Researcher: The target is a MIP18 family-like domain-containing protein from Schistosomatidae.

Target sequence: MLENLNPTLHAPTKPRLNKPSVNLNDFNWDGEREPINAAEIFDHIRDIQDPEHPHSLEVLGVLNDEWIHVNDEESWVCVEYSPTIPGCSMATLIGLAIKVKLIRSLPRRFKIEVKVKPGTHDTEDDINKQLADKERVAAALENPALVKLVNNCLTVPSD

Starting binder: QKEALKKLSKDDKEEIIDFLEEILYLVYEMMRTGSNVYRLKRIKDIFIELIVKLKGVSNELQELLKDILKPLESGDYKEAIKIIRDFIKDIKNA

Predicted structure:
Amino acid sequence: MLENLNPTLHAPTKPRLNKPSVNLNDFNWDGEREPINAAEIFDHIRDIQDPEHPHSLEVLGVLNDEWIHVNDEESWVCVEYSPTIPGCSMATLIGLAIKVKLIRSLPRRFKIEVKVKPGTHDTEDDINKQLADKERVAAALENPALVKLVNNCLTVPSD
Amino acid sequence: QKEALKKLSKDDKEEIIDFLEEILYLVYEMMRTGSNVYRLKRIKDIFIELIVKLKGVSNELQELLKDILKPLESGDYKEAIKIIRDFIKDIKNA
Repeated sequence: MLENLNPTLHAPTKPRLNKPSVNLNDFNWDGEREPINAAEIFDHIRDIQDPEHPHSLEVLGVLNDEWIHVNDEESWVCVEYSPTIPGCSMATLIGLAIKVKLIRSLPRRFKIEVKVKPGTHDTEDDINKQLADKERVAAALENPALVKLVNNCLTVPSD
Repeated sequence: QKEALKKLSKDDKEEIIDFLEEILYLVYEMMRTGSNVYRLKRIKDIFIELIVKLKGVSNELQELLKDILKPLESGDYKEAIKIIRDFIKDIKNA
């Protein structure tokens, strides 16, 4: 298992959508729900912290908004991510952190798929099988030590 | 107020709590990262769902949900969280 000692850093290419104030009285309260799109998904996950480096997944090039696929009508999202090196020992933890962040951020109806981008990790098939196994993910999230590691990446106290 | 909550079915109580917990997480994220149009938009969508669900139960309960909006608009996220948590507690205890 390998640690990337000198990761390549990527300048963010898209502005953050933070606004200093939004007036809720301006919202159309009787309108239809606005669809969730890839930009919103990326906004949720771009600032997840890498478990080994003092950088976000966006800055490390692990996440890119072009690797996010959303079907709002079917309530489905797929996020592909690219570990910084093929031997990254934290690749499963990163995928789990992305999945947990989206579980917490999105409506309960959403089906969430998180996969290693093809060709970017030595054991990507095993990682993808683990992340797709709902019972295995649920069991992993009952482990207090693993939940602590995930919450550190998400910069929130444990639930 | 609490008498109106007792009229809710178990399934309705669970659904309302789930919606309120979704709002809680979005408010925590805005407290961490600042106001965000995506999160406010999702909070609005959840409020519409809650207002519709409570429409046949009690106008008083619908007005309590709207009390959450005031601190959100002023950026007092800690007060909004307190109101939401108190409401969840009241539902669980009813």

Modeller: All structures and effects on binding here are computed estimates, with no experimental measurements behind them.

Researcher: What does Y25D do in the binder's second helix?

Modeller: It is predicted to weaken binding greatly. The tyrosine lies against target K101, R104 and S105, and with aspartate there is no reliable docking arrangement. An acid might seem suited to those basic neighbors, but lysine and arginine also have long hydrocarbon stems, which a broad ring probably covers better. The starting design remains the parent, the best design so far and the basis for the next mutant.

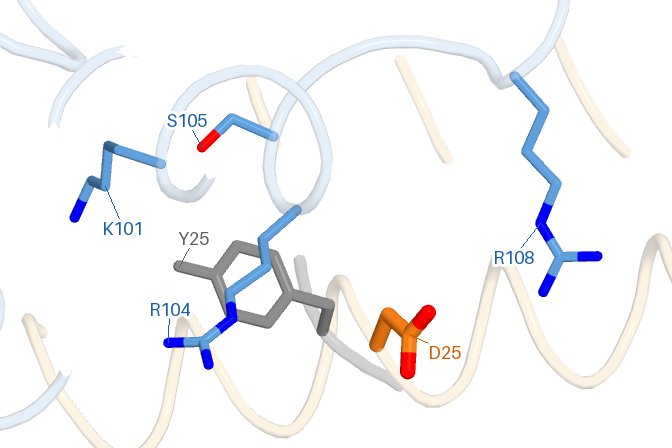
Y25D beside target K101, R104 and S105, with the old side chain gray, the new one orange and target residues blue. These views use one predicted model apiece and draw its polar contacts as dashes; the text follows the consensus of the predictions, so the two can differ.

Researcher: How about R42K, in the third helix?

Modeller: Expect a far weaker binder, so the parent stays. Binder R42 forms a salt bridge with target E40, hydrogen-bonds to the backbone of E34 and rests against I36. The lysine mutant has no dependable pose. Charge is preserved, which suggests that the site needs the reach and multiple hydrogen-bond donors of arginine's guanidinium group.

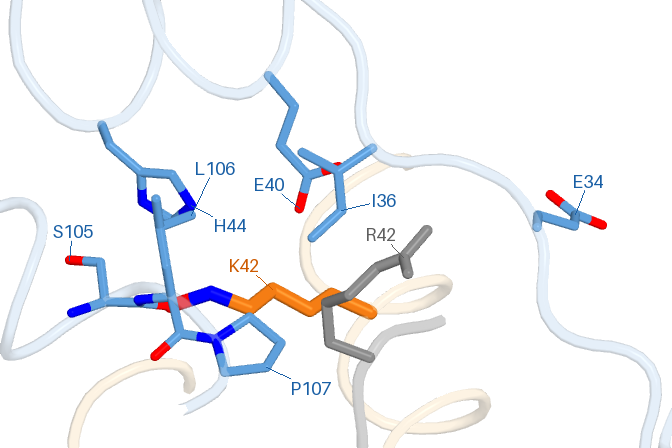
R42K with target E34, I36 and E40.

Researcher: And E29V, back in the second helix?

Modeller: That is predicted to destabilize the complex severely, and it is dropped. The glutamate pairs with target K101, whereas the valine mutant cannot be placed with confidence. Valine cannot form that salt bridge, and its branching near the backbone is less favorable in a helix. Either could contribute.

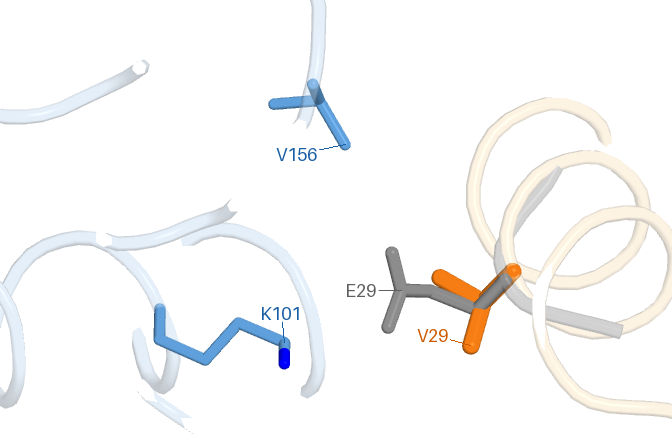
E29V overlaid on the parent's pose, near target K101 and V156.

Researcher: What happens with N36I, at the start of the third helix?

Modeller: It is expected to enhance affinity and becomes the new parent. The asparagine's hydrogen bond to target D43 disappears, and isoleucine finds no consistent partner. Elsewhere, binder F19 now meets target R108, E22 meets R104 and L26 meets S105, while binder D18 and Y25 lose nonpolar contact with R108 and S105, respectively. A repulsive approach between binder R39 and target K101 also goes. The benefit may therefore come from how the second helix settles against the target.

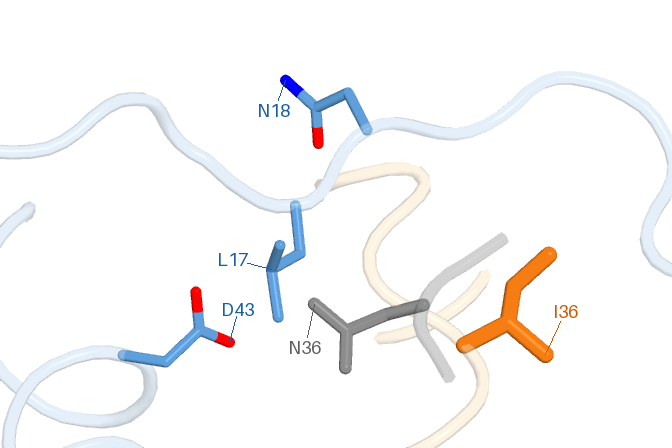
N36I with target L17, N18 and D43.

Researcher: What about K44Y, farther along the third helix?

Modeller: A large drop in affinity is predicted, so lysine stays. In this parent, binder K44 lies along target F27 and W29, hydrogen-bonds to the backbone of N28 and E32, and forms a salt bridge with E34. Tyrosine keeps the aromatic neighbors but loses the polar bonds. Binder L40 and I43 also lose contact with W29. This target loop seems to need both a greasy stem and a charged tip.

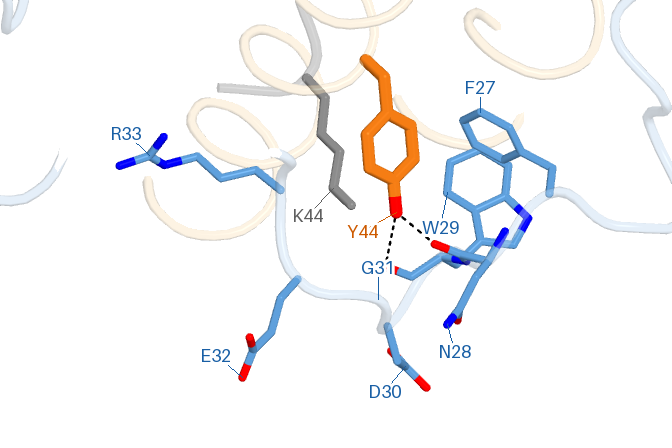
K44Y beside target F27, N28, W29 and E32.

Researcher: How does R42Y fare, in the same helix?

Modeller: It is predicted to weaken binding sharply and is not kept. Tyrosine touches target I36, E40, L106 and P107 and hydrogen-bonds to E40 and H44, but the binder sits in a different pose. The salt bridge to E40 and the bond to the E34 backbone are gone. Together with R42K, this suggests that neither charge nor bulk alone replaces arginine.

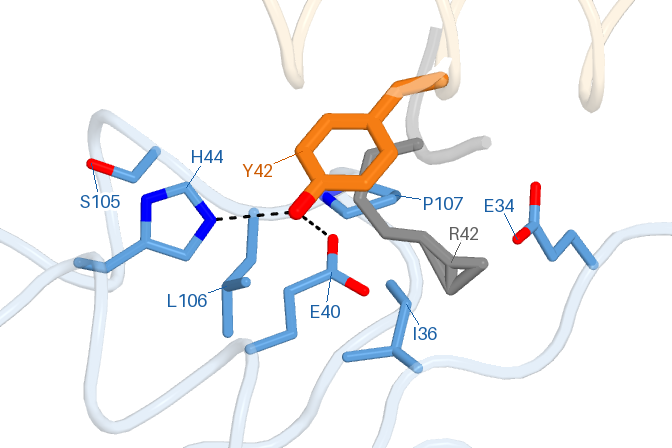
R42Y among target E34, I36, E40, H44, L106 and P107.

Researcher: What if the mutation is K44W?

Modeller: This mutant is expected to be a much weaker binder, leaving the parent unchanged. No trustworthy pose emerges. Like tyrosine, tryptophan lacks the flexible, positive tip that reaches target E34 and the loop backbone, which plausibly explains both results despite the nearby aromatic residues.

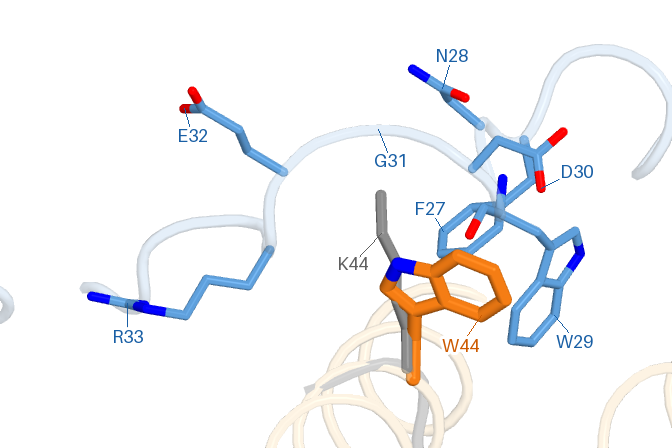
K44W superimposed on the parent's pose, with target F27, N28, W29 and E32.

Researcher: And Y38F, early in the third helix?

Modeller: It is expected to reduce affinity, though less drastically, so tyrosine is retained. Both rings contact target L17, A39, E40 and D43. Elsewhere, some contacts form while others lapse, including binder L40 with target W29. The missing hydroxyl may suit these partly acidic surroundings, but the ring's own contacts do not explain the difference.

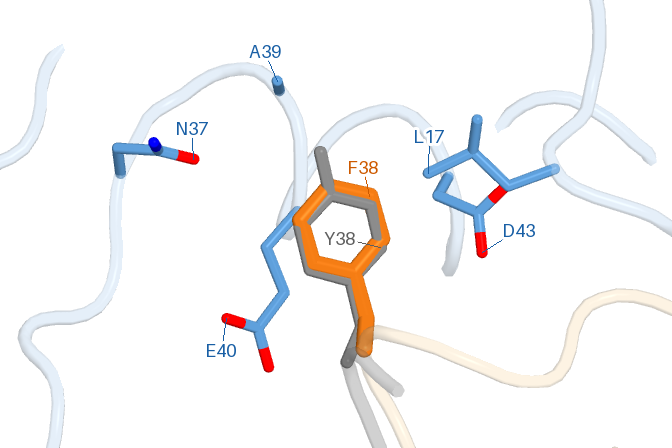
Y38F with target L17, A39, E40 and D43.

Researcher: What does Y25Q give in the second helix?

Modeller: The complex is predicted to be strongly destabilized, and the mutation is discarded. Tyrosine covers target K101 and R104, while glutamine holds no lasting contact. Binder E22 and L26 also slip away from target R104 and S105. Since both an acid and a neutral amide fare badly here, losing the ring is the likely common cause.

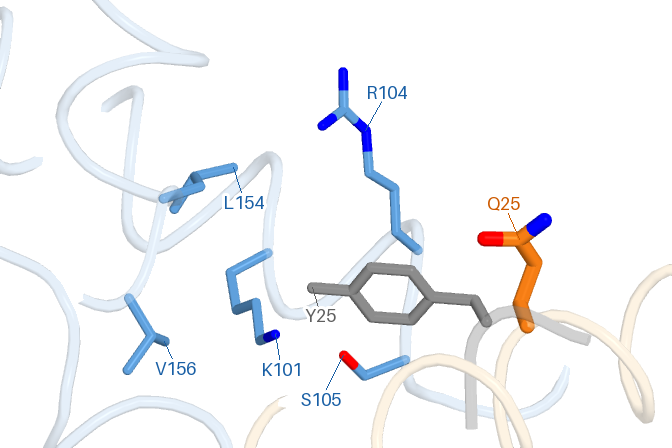
Y25Q near target K101, R104 and S105.

Researcher: What about the charge reversal E73K, in the fourth helix?

Modeller: It is predicted to strengthen binding, so the parent now carries N36I+E73K. Glutamate rests against target L24, while lysine only grazes L24, N25 and W29. Those contacts offer no clear explanation. Removing a negative charge near a target loop rich in acidic residues could help, but no new salt bridge appears.

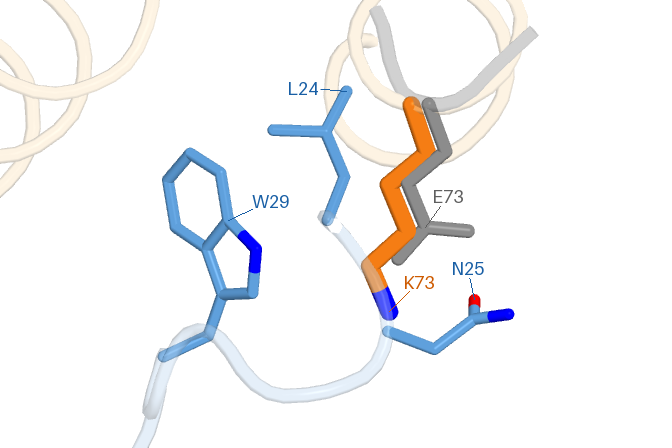
E73K beside target L24, N25 and W29.

Researcher: How does F19T do in the second helix?

Modeller: Affinity is expected to fall steeply, so phenylalanine stays. Its ring lies against target R108, and with threonine the binder's placement becomes uncertain. An aromatic face can support an arginine's stem or flat charged group, and threonine is probably too small to do so.

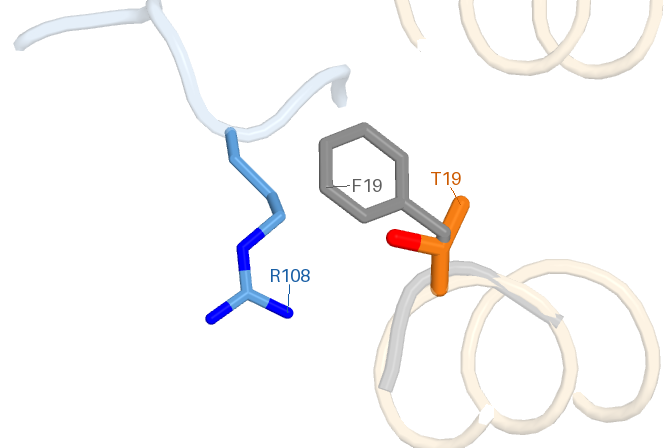
F19T laid onto the parent's pose, next to target R108.

Researcher: And K41R, in the third helix?

Modeller: Predicted affinity is essentially unchanged, and the parent keeps lysine. Both side chains touch target F27 and E34, although binder R42 adds a contact with target P107 in the mutant. Either long, basic residue seems adequate here, unlike at binder position 42.

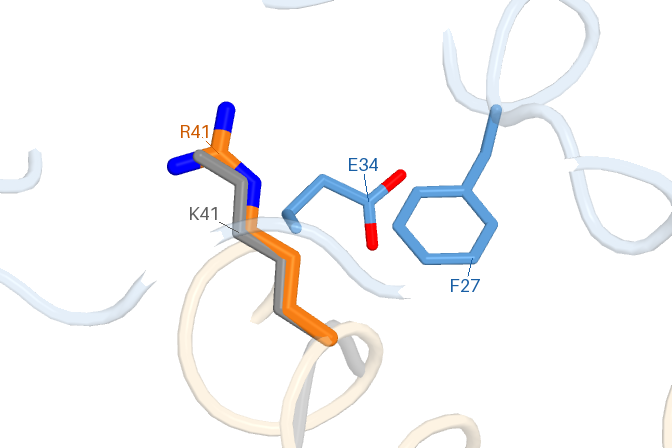
K41R with target F27 and E34.

Researcher: What happens next door with L40I?

Modeller: It is predicted to weaken binding substantially and is set aside. Leucine nestles against target F27 and W29, but the isoleucine mutant has no convincing bound arrangement. The two residues have the same size and similar hydrophobicity, so shape probably matters: isoleucine branches closer to the backbone and may fit the rings poorly.

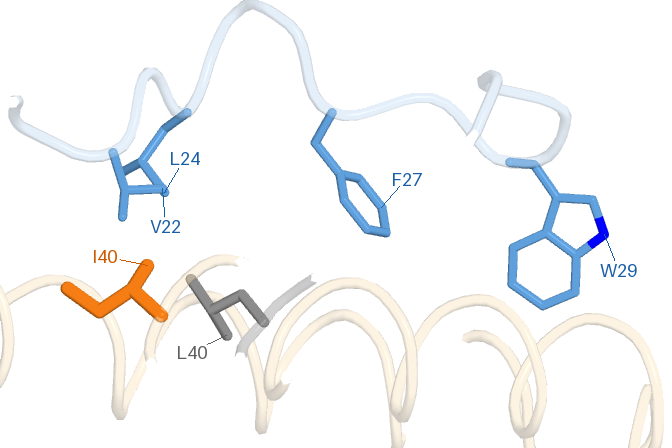
L40I among target V22, L24, F27 and W29.

Researcher: What about D18L, in the second helix?

Modeller: The complex is predicted to be about as stable as before, so aspartate remains. Its salt bridge with target R108 gives way to a nonpolar contact between leucine and the same arginine. The two ways of meeting R108 appear roughly interchangeable at this position.

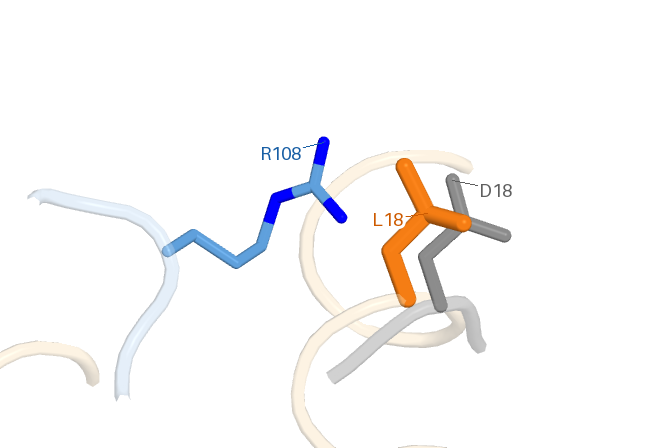
D18L beside target R108.

Researcher: How does D45Y fare in the third helix?

Modeller: It is expected to be a far weaker binder and is not carried forward. Aspartate forms salt bridges with target R33 and R109 and touches P107. With tyrosine, no pose is well supported. A compact acid probably suits the space between these arginines, where a bulky neutral ring would lose the charge pairing and might crowd the site.

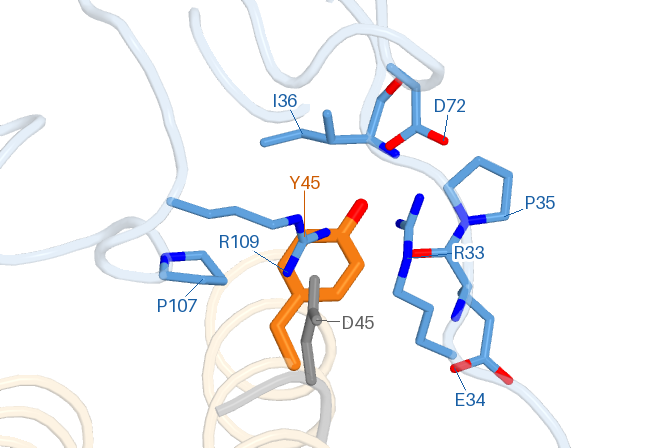
D45Y overlaid on the parent's pose, with target R33, P107 and R109.

Researcher: And K73Y, in the fourth helix?

Modeller: No appreciable change in affinity is predicted, and lysine is kept. Tyrosine settles against target L24 and F27, replacing lysine's glancing contacts. Binder K44 gains a salt bridge with target D30, and I48 reaches W29 and G31, but binder I36, L40 and K41 lose contacts with target L24, W29 and F27, respectively. These shifts may cancel. The tie also suggests that E73K helps by removing the acid more than by adding a positive charge.

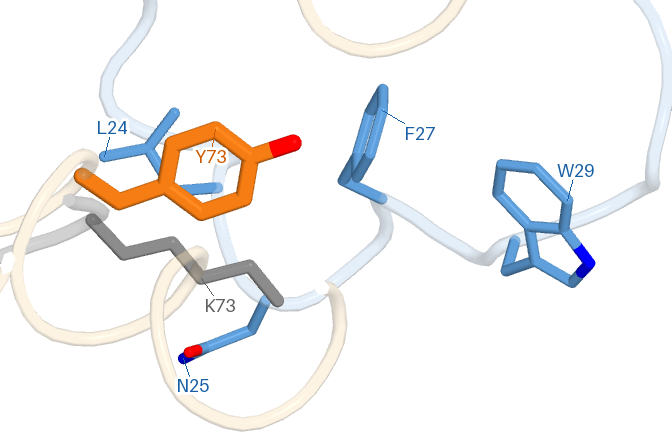
K73Y near target L24, N25, F27 and W29.

Researcher: What does F19K do in the second helix?

Modeller: It is predicted to destabilize the complex greatly, so the parent stands. The ring's contact with target R108 gives way to a model with no reliable pose. Lysine could repel that arginine, but neutral threonine also fares badly, making loss of the aromatic surface the simpler shared explanation.

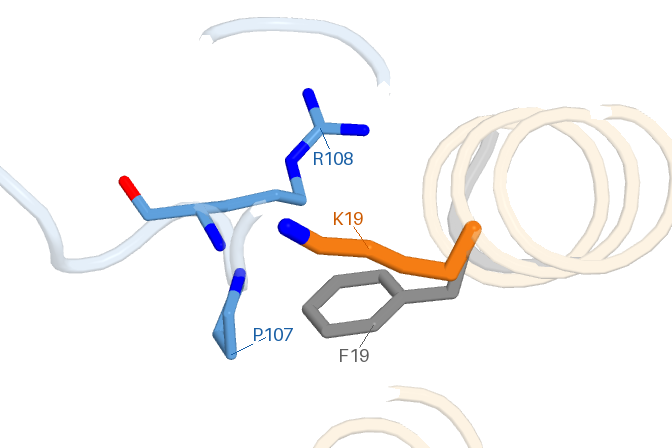
F19K superimposed on the parent's pose, by target P107 and R108.

Researcher: What about E22Q, a turn along that helix?

Modeller: It is expected to enhance affinity and is kept. Glutamate only leans against target R104. Glutamine preserves that contact and adds hydrogen bonds to the backbone of I103, R104 and L106, where a target helix ends. Its amide can donate hydrogen bonds to exposed carbonyl oxygens, which a charged carboxylate cannot. That probably makes the neutral residue the better match, even beside an arginine.

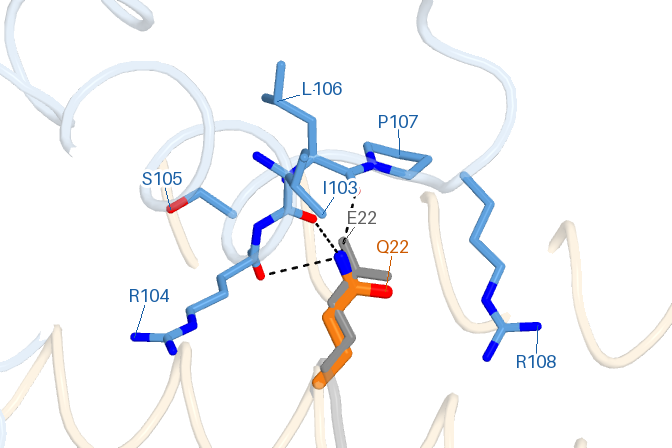
E22Q with target I103, R104, S105 and L106.

Researcher: Which design comes out best overall?

Modeller: The one carrying E22Q+N36I+E73K. It is expected to be a much stronger binder than the starting design, and its interface is modeled with confidence.

Final binder: QKEALKKLSKDDKEEIIDFLEQILYLVYEMMRTGSIVYRLKRIKDIFIELIVKLKGVSNELQELLKDILKPLKSGDYKEAIKIIRDFIKDIKNA

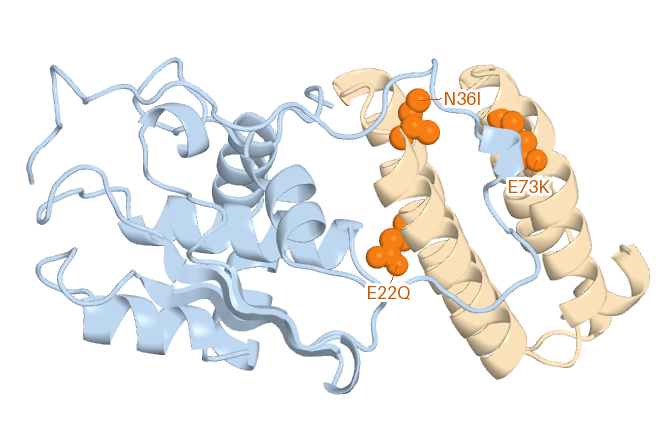
The whole final complex, with the target pale blue, the binder pale orange and the side chains changed by E22Q+N36I+E73K as orange spheres.

Researcher: What does this target want from a binder?

Modeller: The predictions favor an interface carried mainly by the second and third helices. On the second, they favor aromatic rings at binder 19 and 25 against target R108 and K101/R104, an amide at 22 for the backbone around R104, and glutamate at 29 opposite K101.

On the third, they favor tyrosine at binder 38 near target L17 and A39, and leucine at 40 against F27 and W29. The charged positions are particular: arginine at binder 42 for target E40 and the E34 backbone, lysine at 44 for E34 and the loop around W29, and aspartate at 45 between R33 and R109. Isoleucine is preferred to asparagine at binder 36, perhaps indirectly, while positions 18, 41 and 73 allow some variation.

The predictions argue against acids at binder 22 and 73, polar replacements for the rings at 19 and 25, and aromatic replacements for the charges at 42, 44 and 45. Even conservative swaps need care, since R42K and L40I are both predicted to weaken binding greatly.